Designing a minibinder for fluoroacetyl-CoA thioesterase

How does a small protein grip a surface that mixes exposed backbone, hydrophobic side chains and charges? Every polar group it covers gives up water and needs a new partner. That is the problem posed by this site on fluoroacetyl-CoA thioesterase from Bacteroidota, the target of a 75-residue minibinder. All structures and binding effects here are computed, not measured.

Target sequence: MKKQLTTGIRGELSIIVTEKDTAARYGSGLIEVFATPAMIGLMEATAQQSVMSHLPPGSITLGTEVNIKHLKATPIGKKVICYSELKVVDGRRLEFSVQAFDEEGEIGCGTHTRFIVDKEKFINKLNTGK

Starting binder: GDFFYAVDENRGIMYAFIDDVDEMSPEELEETAKEVIELWKKLKREGFRGDLILYLSPSSDQEDQSKILKIRIEN

Modelled complex:
């Protein structure tokens, strides 16, 4: 069975910002707006899910770098849409562009790096320190 | 054995990964590599223009990761 992973693969996820997604809930700030770490989580989820069906059985990706700007505050109740695109494949290293928008425009953008690993081998290495 | 492949169309590179090579006979490895090359040729007939980079990796539980062999085959 051959799986194809090709640059240009795109992802898209959206959420409605809730209390659980706020800076106040994360402890990263004091106000009830969409938290930077929540946006990063959405960006990672978008990229990760976009390639999941293109990986061999038993493989996953792990995030290793996030380089983004959070450009605008978004209140509770607003929709955020996140897009990803696979821009670079360099061996097992994957680089994505990521962008997030609310109803008024772009709220964040940047790049995200993930590595393809075999899940069981990775977990085993963690458990044994190897 | 099986292999996985990935394509960077922007840079013109196909990557193919043959894992657990320390658990394969030389004959199994040769057959798998031939399958990779035939896939690369098929992609070229379908419009791909680029090199093949083949990674041969040992089992992570048995080998140092620095023992990964990288072979580049030019278009």
């Amino acid at each position: 069975m051959k799986k194809q992973l090709t640059t240009g693969i795109r992802g898209e996820l959206s959420i409605i910002v809730t209390e659980k997604d706020t800076a106040a809930r994360y402890g990263s700030g004091l106000i009830e707006v969409f938290a930077t770490p929540a946006m990063i989580g959405l960006m990672e989820a978008t990229a990760q899910q976009s390639v999941m069906s293109h990986l061999p059985p038993g493989s996953i990706t792990l995030g290793t770098e996030v380089n983004i700007k959070h450009l605008k505050a978004t209140p509770i109740g607003k929709k955020v849409i996140c897009y990803s695109e696979l821009k670079v494949v360099d061996g097992r290293r994957l680089e994505f562009s990521v962008q997030a928008f609310d109803e008024e425009g772009e709220i964040g953008c940047g790049t995200h790096t993930r590595f393809i690993v075999d899940k069981e081998k990775f977990i085993n290495k963690l458990n044994t320190g190897k | 054995g099986d292999f996985f492949y990935a394509v960077d169309e922007n840079r013109g590179i196909m990557y193919a990964f043959i894992d657990d090579v320390d658990e394969m006979s030389p004959e199994e490895l040769e057959e798998t590599a031939k399958e990779v090359i035939e896939l690369w040729k098929k992609l070229k007939r379908e419009g791909f223009r680029g090199d093949l980079i083949l990674y041969l990796s040992p089992s992570s539980d048995q080998e140092d990761q620095s023992k990964i062999l990288k072979i580049r085959i030019e278009n």

Each candidate makes substitutions in the reference, the best binder so far, and is compared with it. The starting binder is the first reference.

1. Q: Binder loop residues Asp2 and Glu63 make no lasting target contact. How does Asp2Glu+Glu63Asn rate as a modification? A: Beneficial, the prediction says, and it becomes the reference. Asn63 grazes target Arg92 and Val117, Glu2 stays uninvolved, and binder Asp61 gains a salt bridge to target Lys125. Removing a charge may help the loop settle, though neither substitution is tested alone.

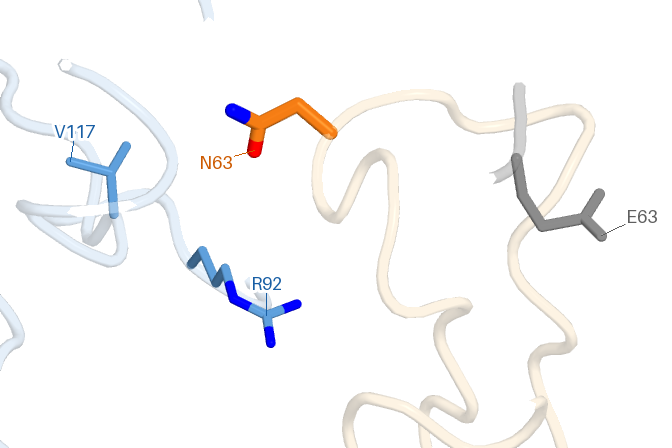
Glu63Asn near target Arg92 and Val117, with the old binder overlaid on the new pose, the old side chain gray, the new orange and target residues blue. Only one of the repeated predictions is pictured each time, with dashes for its possible hydrogen bonds; some don't hold up in repeat predictions, and the text doesn't count them.

2. Q: In the binder's first strand, Phe4 touches target Leu5, Pro56 and Ile116, while Val7 pairs its backbone with target Leu5 and Thr7 and rests against Thr6. Does Phe4Trp+Val7Ile raise, lower or preserve binding? A: It raises predicted binding, and both substitutions carry forward. Ile7 keeps the same contacts, Trp4 gives up Leu5, and binder Ser57 and Gln62 now reach target Arg92. The larger side chains may fill the interface better.

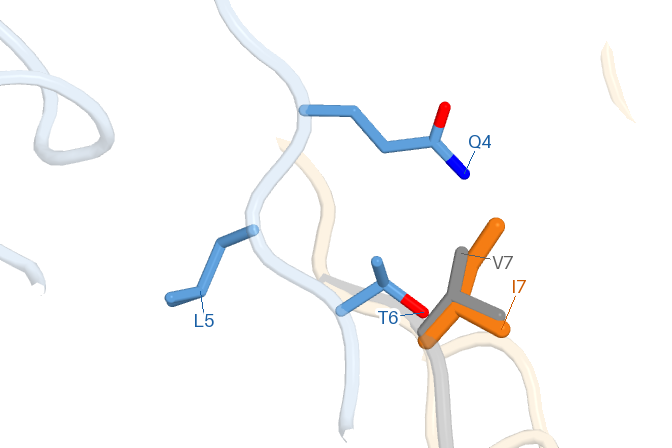
Val7Ile beside target Gln4, Leu5 and Thr6.

3. Q: Binder Glu9 hydrogen-bonds through its backbone to target Thr7, and second-strand Asp19 forms a salt bridge with target Arg92. Where does Glu9Gln+Asp19Leu belong: stronger binder, weaker binder or no change? A: Much weaker binder, as modelled. Gln9 keeps its bond, but Leu19 only brushes Arg92, which also loses binder Gln62. The broken charge pair is the likely cost.

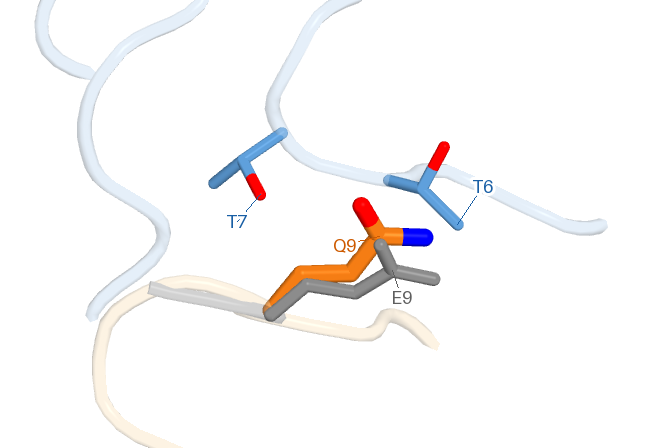
Glu9Gln beside target Thr6 and Thr7.

4. Q: Binder Asp8 and Asn10 hydrogen-bond to the target backbone at Val89 and Lys87 respectively, and binder Ser59's backbone bonds to target Lys121. Is Asp8Ile+Asn10Asp+Ser59Ala a weaker or stronger partner? A: Far weaker, by prediction, with no reliable bound arrangement. Isoleucine's side chain cannot replace Asp8's hydrogen bond, which is one plausible cause.

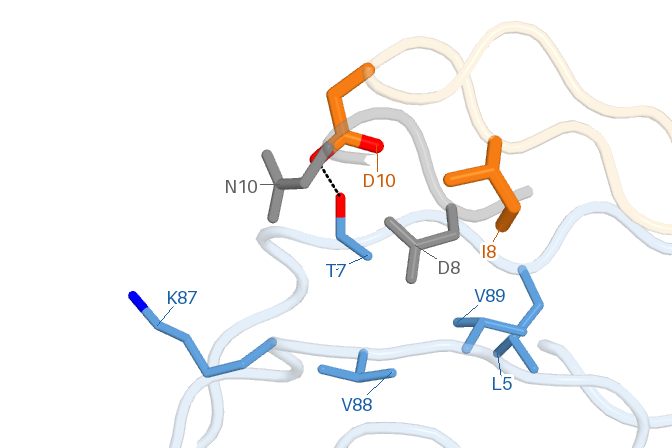
Asp8Ile+Asn10Asp near target Thr7, Lys87, Val88 and Val89.

5. Q: Binder Asp8 also nestles against target Thr7 and Val89, and Gln62 leans on target Arg92. Is Asp8Ser+Gln62Glu favourable or unfavourable? A: Strongly unfavourable for computed binding. The binder's placement becomes uncertain. Serine may be too short to reach the target backbone, although the added charge at 62 could contribute.

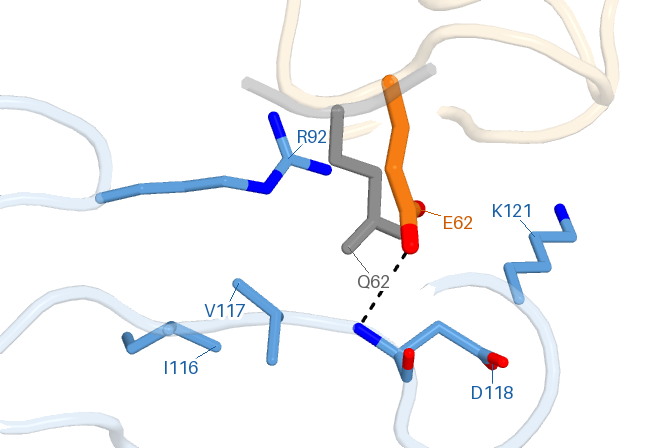
Gln62Glu among target Arg92, Asp118 and Lys121.

6. Q: Binder Trp4 contacts target Pro56 and Ile116, Ile7 covers target Thr6, and Gln62 meets target Arg92. Which direction does binding move with Trp4Phe+Ile7Ala+Gln62Glu? A: Sharply downward in the model. Phe4 adds target Leu5 and Leu55, while Ala7 keeps the strand pairing but loses Thr6. Glu62 bridges to target Lys121 yet sits near the target's negative Asp118, and binder Asn10, Ser57 and Ser59 lose hydrogen bonds. Thinner packing and repulsion may outweigh the gains.

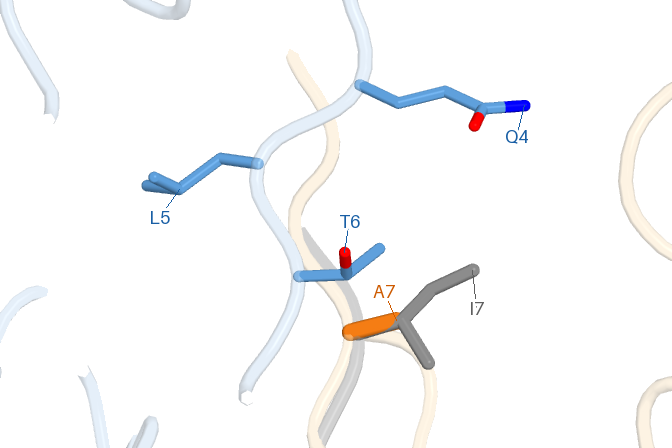
Ile7Ala beside target Gln4, Leu5 and Thr6.

7. Q: Binder Tyr15, in the second strand, lies over target Val89, Asp90 and Gly91 and hydrogen-bonds to Asp90. Third-strand Ser57 bonds to target Arg92. How does Tyr15His+Ser57Thr rate? A: Most likely neutral for predicted binding, so the reference stays. His15 bonds to the backbone of Val89 and Gly91, but Thr57 merely skims Arg92, and binder Arg11 loses its bond to Val89. Gains and losses may cancel.

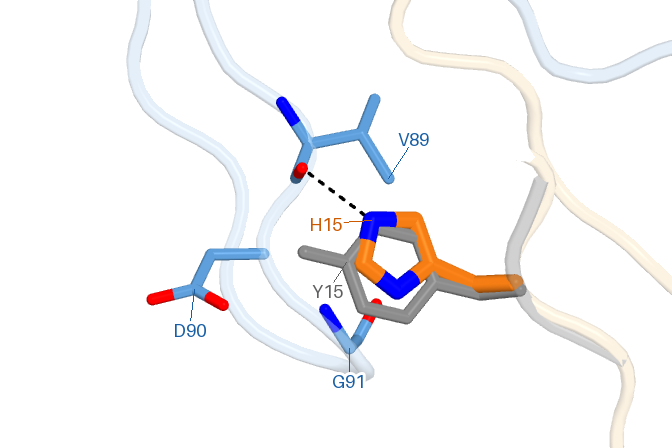
Tyr15His over target Val89, Asp90 and Gly91.

8. Q: Binder Tyr15 bonds to target Asp90, and Asp61 pairs with target Lys125. Does Tyr15Glu+Asp61Thr raise, lower or preserve binding? A: It greatly lowers predicted binding. No dependable complex emerges. Glutamate would put a negative charge beside Asp90, and threonine cannot form a salt bridge, so either could hurt.

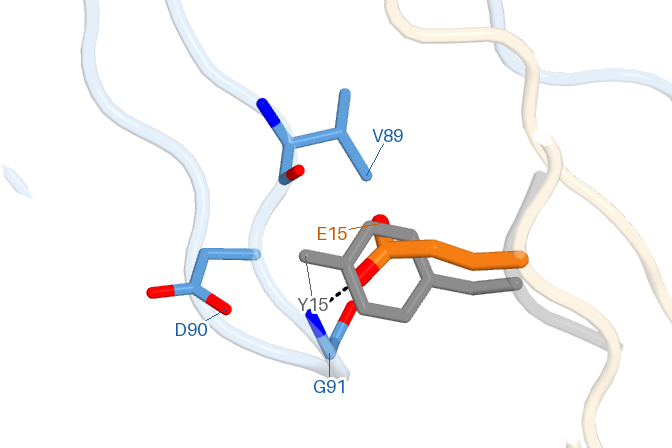
Tyr15Glu with target Val89, Asp90 and Gly91.

9. Q: Binder Ile7 and Glu9 follow the target strand around Thr6 and Thr7, while Phe17 covers target Gly91 and Arg92. Is Ile7Tyr+Glu9Lys+Phe17Leu filed under stronger, weaker or unchanged? A: Much weaker, by computation. Its docking is too uncertain to read contacts from. Tyrosine might crowd the paired strands, or leucine might poorly replace Phe17's flat ring.

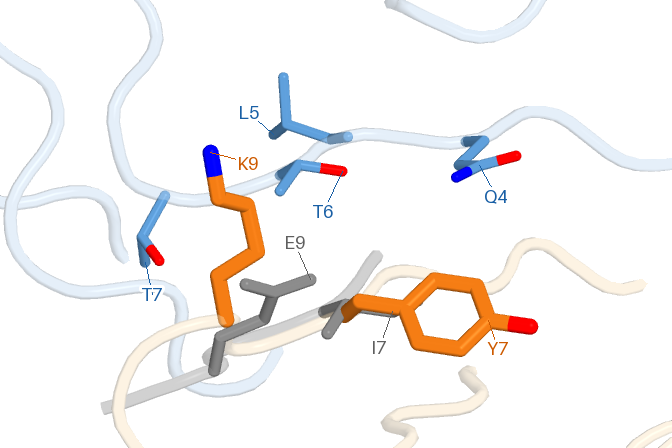
Ile7Tyr+Glu9Lys along target Gln4, Leu5, Thr6 and Thr7.

10. Q: Binder Ile7 sits against target Thr6, and loop residue Arg11 bonds to the backbone of target Val89. Does Ile7Ala+Arg11Leu make a weaker or stronger partner? A: A far weaker one is predicted, without a settled binding mode. Alanine offers less packing surface and leucine no side-chain hydrogen bond, which may loosen two neighbouring holds.

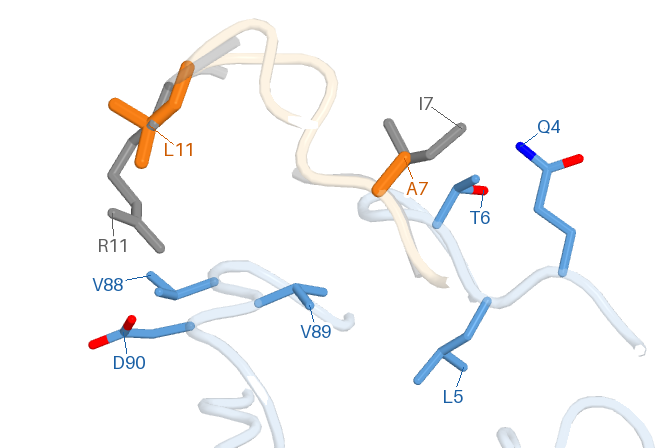
Ile7Ala+Arg11Leu near target Leu5, Thr6, Val88 and Val89.

11. Q: Binder Asp8 engages the backbone of target Val89, and Asp61 the charge of target Lys125. Is Asp8Asn+Asp61Ile favourable or unfavourable? A: Very unfavourable in the calculation, which cannot place the binder reliably. Asparagine is close to aspartate in shape, hinting that the carboxylate matters at 8, though Ile61 clouds that reading.

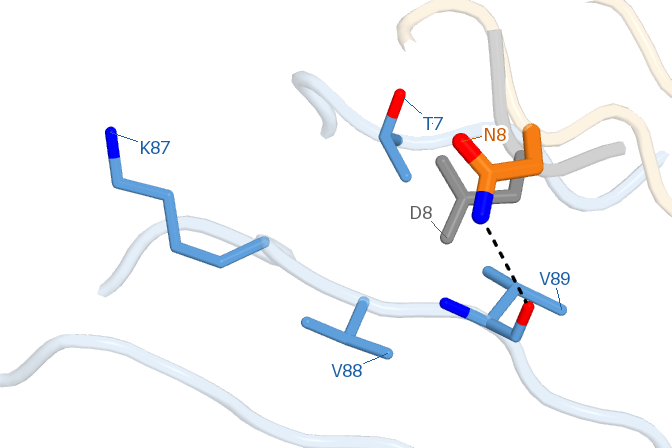
Asp8Asn near target Thr7, Lys87, Val88 and Val89.

12. Q: Binder Arg11 and Tyr15 hydrogen-bond to target Val89 and Asp90 respectively. Which way does binding move with Arg11Leu+Tyr15Leu? A: Steeply downward, as predicted, leaving no trustworthy complex. Two leucines probably leave this stretch of the target short of polar partners.

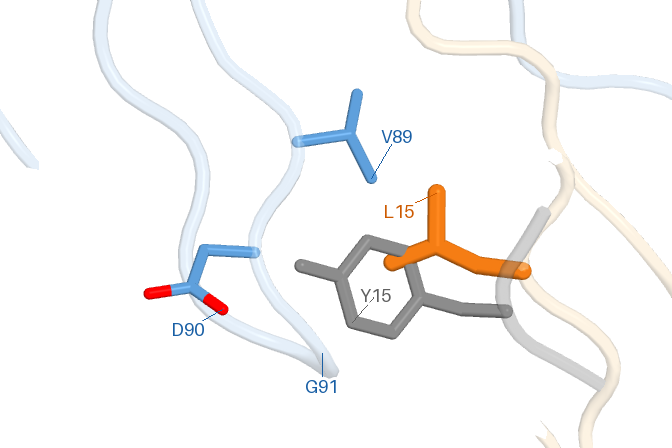
Tyr15Leu with target Val89, Asp90 and Gly91.

13. Q: Binder Ala6 touches target Leu5, Asp8 bonds to target Val89, and Gln62 contacts target Arg92. How does Ala6Met+Asp8Thr+Gln62Ser rate? A: Very harmful to expected binding. The bound geometry is unresolved. Methionine may be too bulky at 6, and threonine may miss Asp8's hydrogen bond.

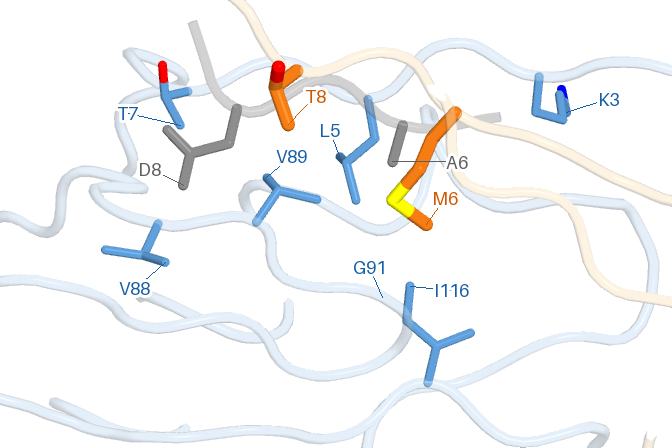
Ala6Met+Asp8Thr among target Leu5, Thr7, Val89 and Ile116.

14. Q: Binder Asp8 and Asp61 hold target Val89 and Lys125 respectively. Does Asp8Ser+Asp61Gly raise, lower or preserve binding? A: It lowers modelled binding severely, and no clear arrangement remains. Ser8 has now fared badly with two different companions, which points toward position 8 without isolating it.

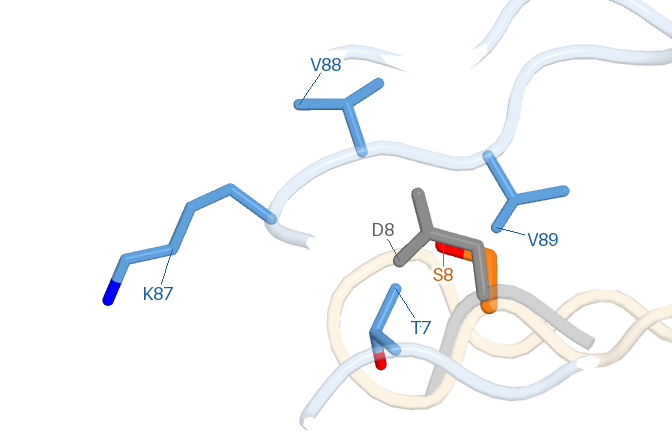
Asp8Ser near target Thr7, Lys87, Val88 and Val89.

15. Q: Binder Asp19 and Asp61 form salt bridges with target Arg92 and Lys125 respectively. Which bin takes Asp19Gln+Asp61Tyr: stronger, weaker or no change? A: Weaker, by a large predicted margin. Tyr61 lies against Lys125, but Gln19 hardly reaches Arg92, and binder Gln62 leaves that arginine too. As with Leu19, a neutral side chain seems a poor replacement for the charge.

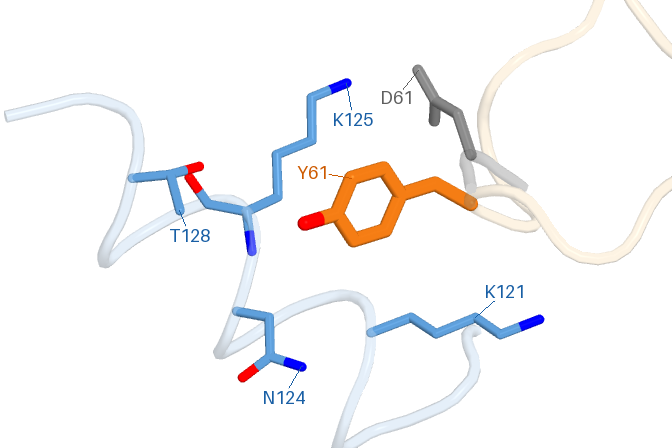
Asp61Tyr beside target Lys121, Asn124, Lys125 and Thr128.

16. Q: Binder Trp4 covers target Pro56 and Ile116, and Tyr15 bonds to target Asp90. Is Trp4Ile+Tyr15Phe a weaker or stronger partner? A: Much weaker, it appears from the model, which finds no convincing fit. Losing the large ring at 4, the hydroxyl at 15, or both could explain it.

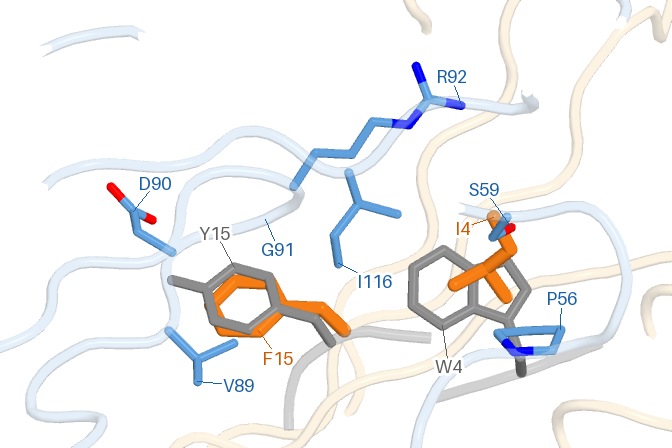
Trp4Ile+Tyr15Phe near target Pro56, Asp90, Arg92 and Ile116.

17. Q: Binder Asp61 pairs with target Lys125, while Asn63 lightly contacts target Val117 and Phe122. Is Asp61Gly+Asn63Glu favourable or unfavourable? A: Unfavourable, though the predicted loss is less severe. Gly61 has no lasting contact, Glu63 only grazes Phe122 and Lys125, and binder Ser57 loses its bond to target Arg92. Moving the acid along the loop apparently fails to replace the salt bridge.

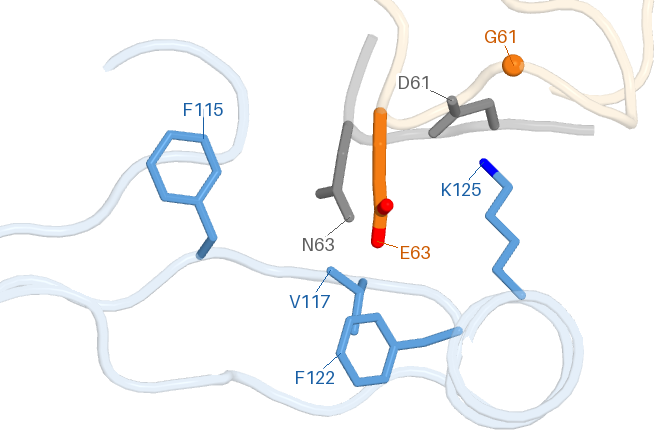
Asp61Gly+Asn63Glu near target Phe115, Val117, Phe122 and Lys125.

18. Q: Binder Glu9 bonds through its backbone to target Thr7, Tyr15 bonds to target Asp90, and loop residue Ile68 brushes target Arg92. Which direction does binding move with Glu9Lys+Tyr15His+Ile68Thr? A: Upward, by prediction, making this the reference. Lys9 keeps the backbone bond, His15 bonds to the backbone of target Val89 and Gly91, and Thr68 sits free of the target. Binder Trp4 gains target Arg92 and binder Gln62 bonds to target Lys121, while binder Arg11, Ser57 and Asp61 lose their polar links. His15 also appeared in a neutral candidate, so the contacts do not settle which substitution helps.

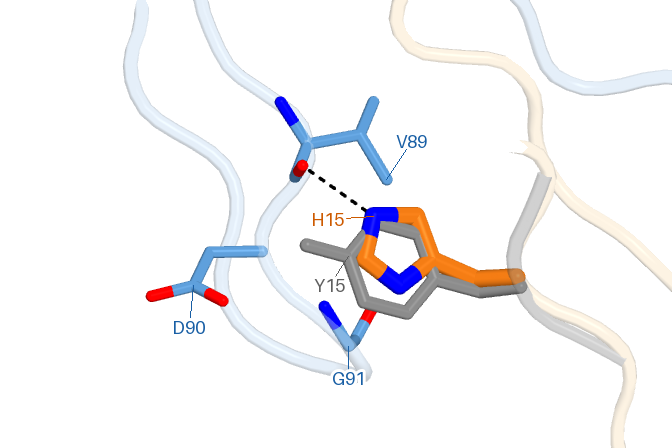
Tyr15His against target Val89, Asp90 and Gly91.

Candidate 18 is the best overall. It carries Asp2Glu+Phe4Trp+Val7Ile+Glu9Lys+Tyr15His+Glu63Asn+Ile68Thr, has a confidently modelled interface, and is predicted to bind far better than the start.

Final binder: GEFWYAIDKNRGIMHAFIDDVDEMSPEELEETAKEVIELWKKLKREGFRGDLILYLSPSSDQNDQSKTLKIRIEN

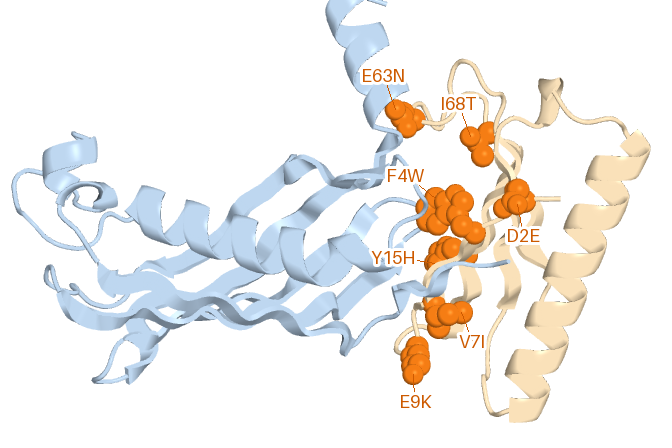
The final complex, with the target pale blue, the binder pale orange and side chains that differ from the start as orange spheres.

So what does this target want? Since substitutions always come in groups, each preference is an inference. The predictions favour a first strand that pairs with target Leu5 and Thr7, with a large aromatic at binder position 4 over target Pro56 and Ile116, a small residue at 6, and a branched hydrophobic one at 7 against target Thr6.

Along target Lys87 to Gly91, they favour hydrogen-bonding partners: binder Asp8 most consistently, with Asn10 and either histidine or tyrosine at 15, flanked by Arg11 and Phe17. Target Arg92 is best met by an acid at binder position 19. Binder Asp20 similarly pairs with target Lys121, though it is never varied. The binder loop from 61 to 63 does best with aspartate followed by two neutral amides, even though Asp61's salt bridge is absent from the final complex.

The predictions argue against replacing binder Asp8, neutralising Asp19, putting alanine or tyrosine at 7, or adding an acid at 15 or 62. They also disfavour trading the polar side chains at 11 and 15 for purely hydrophobic ones.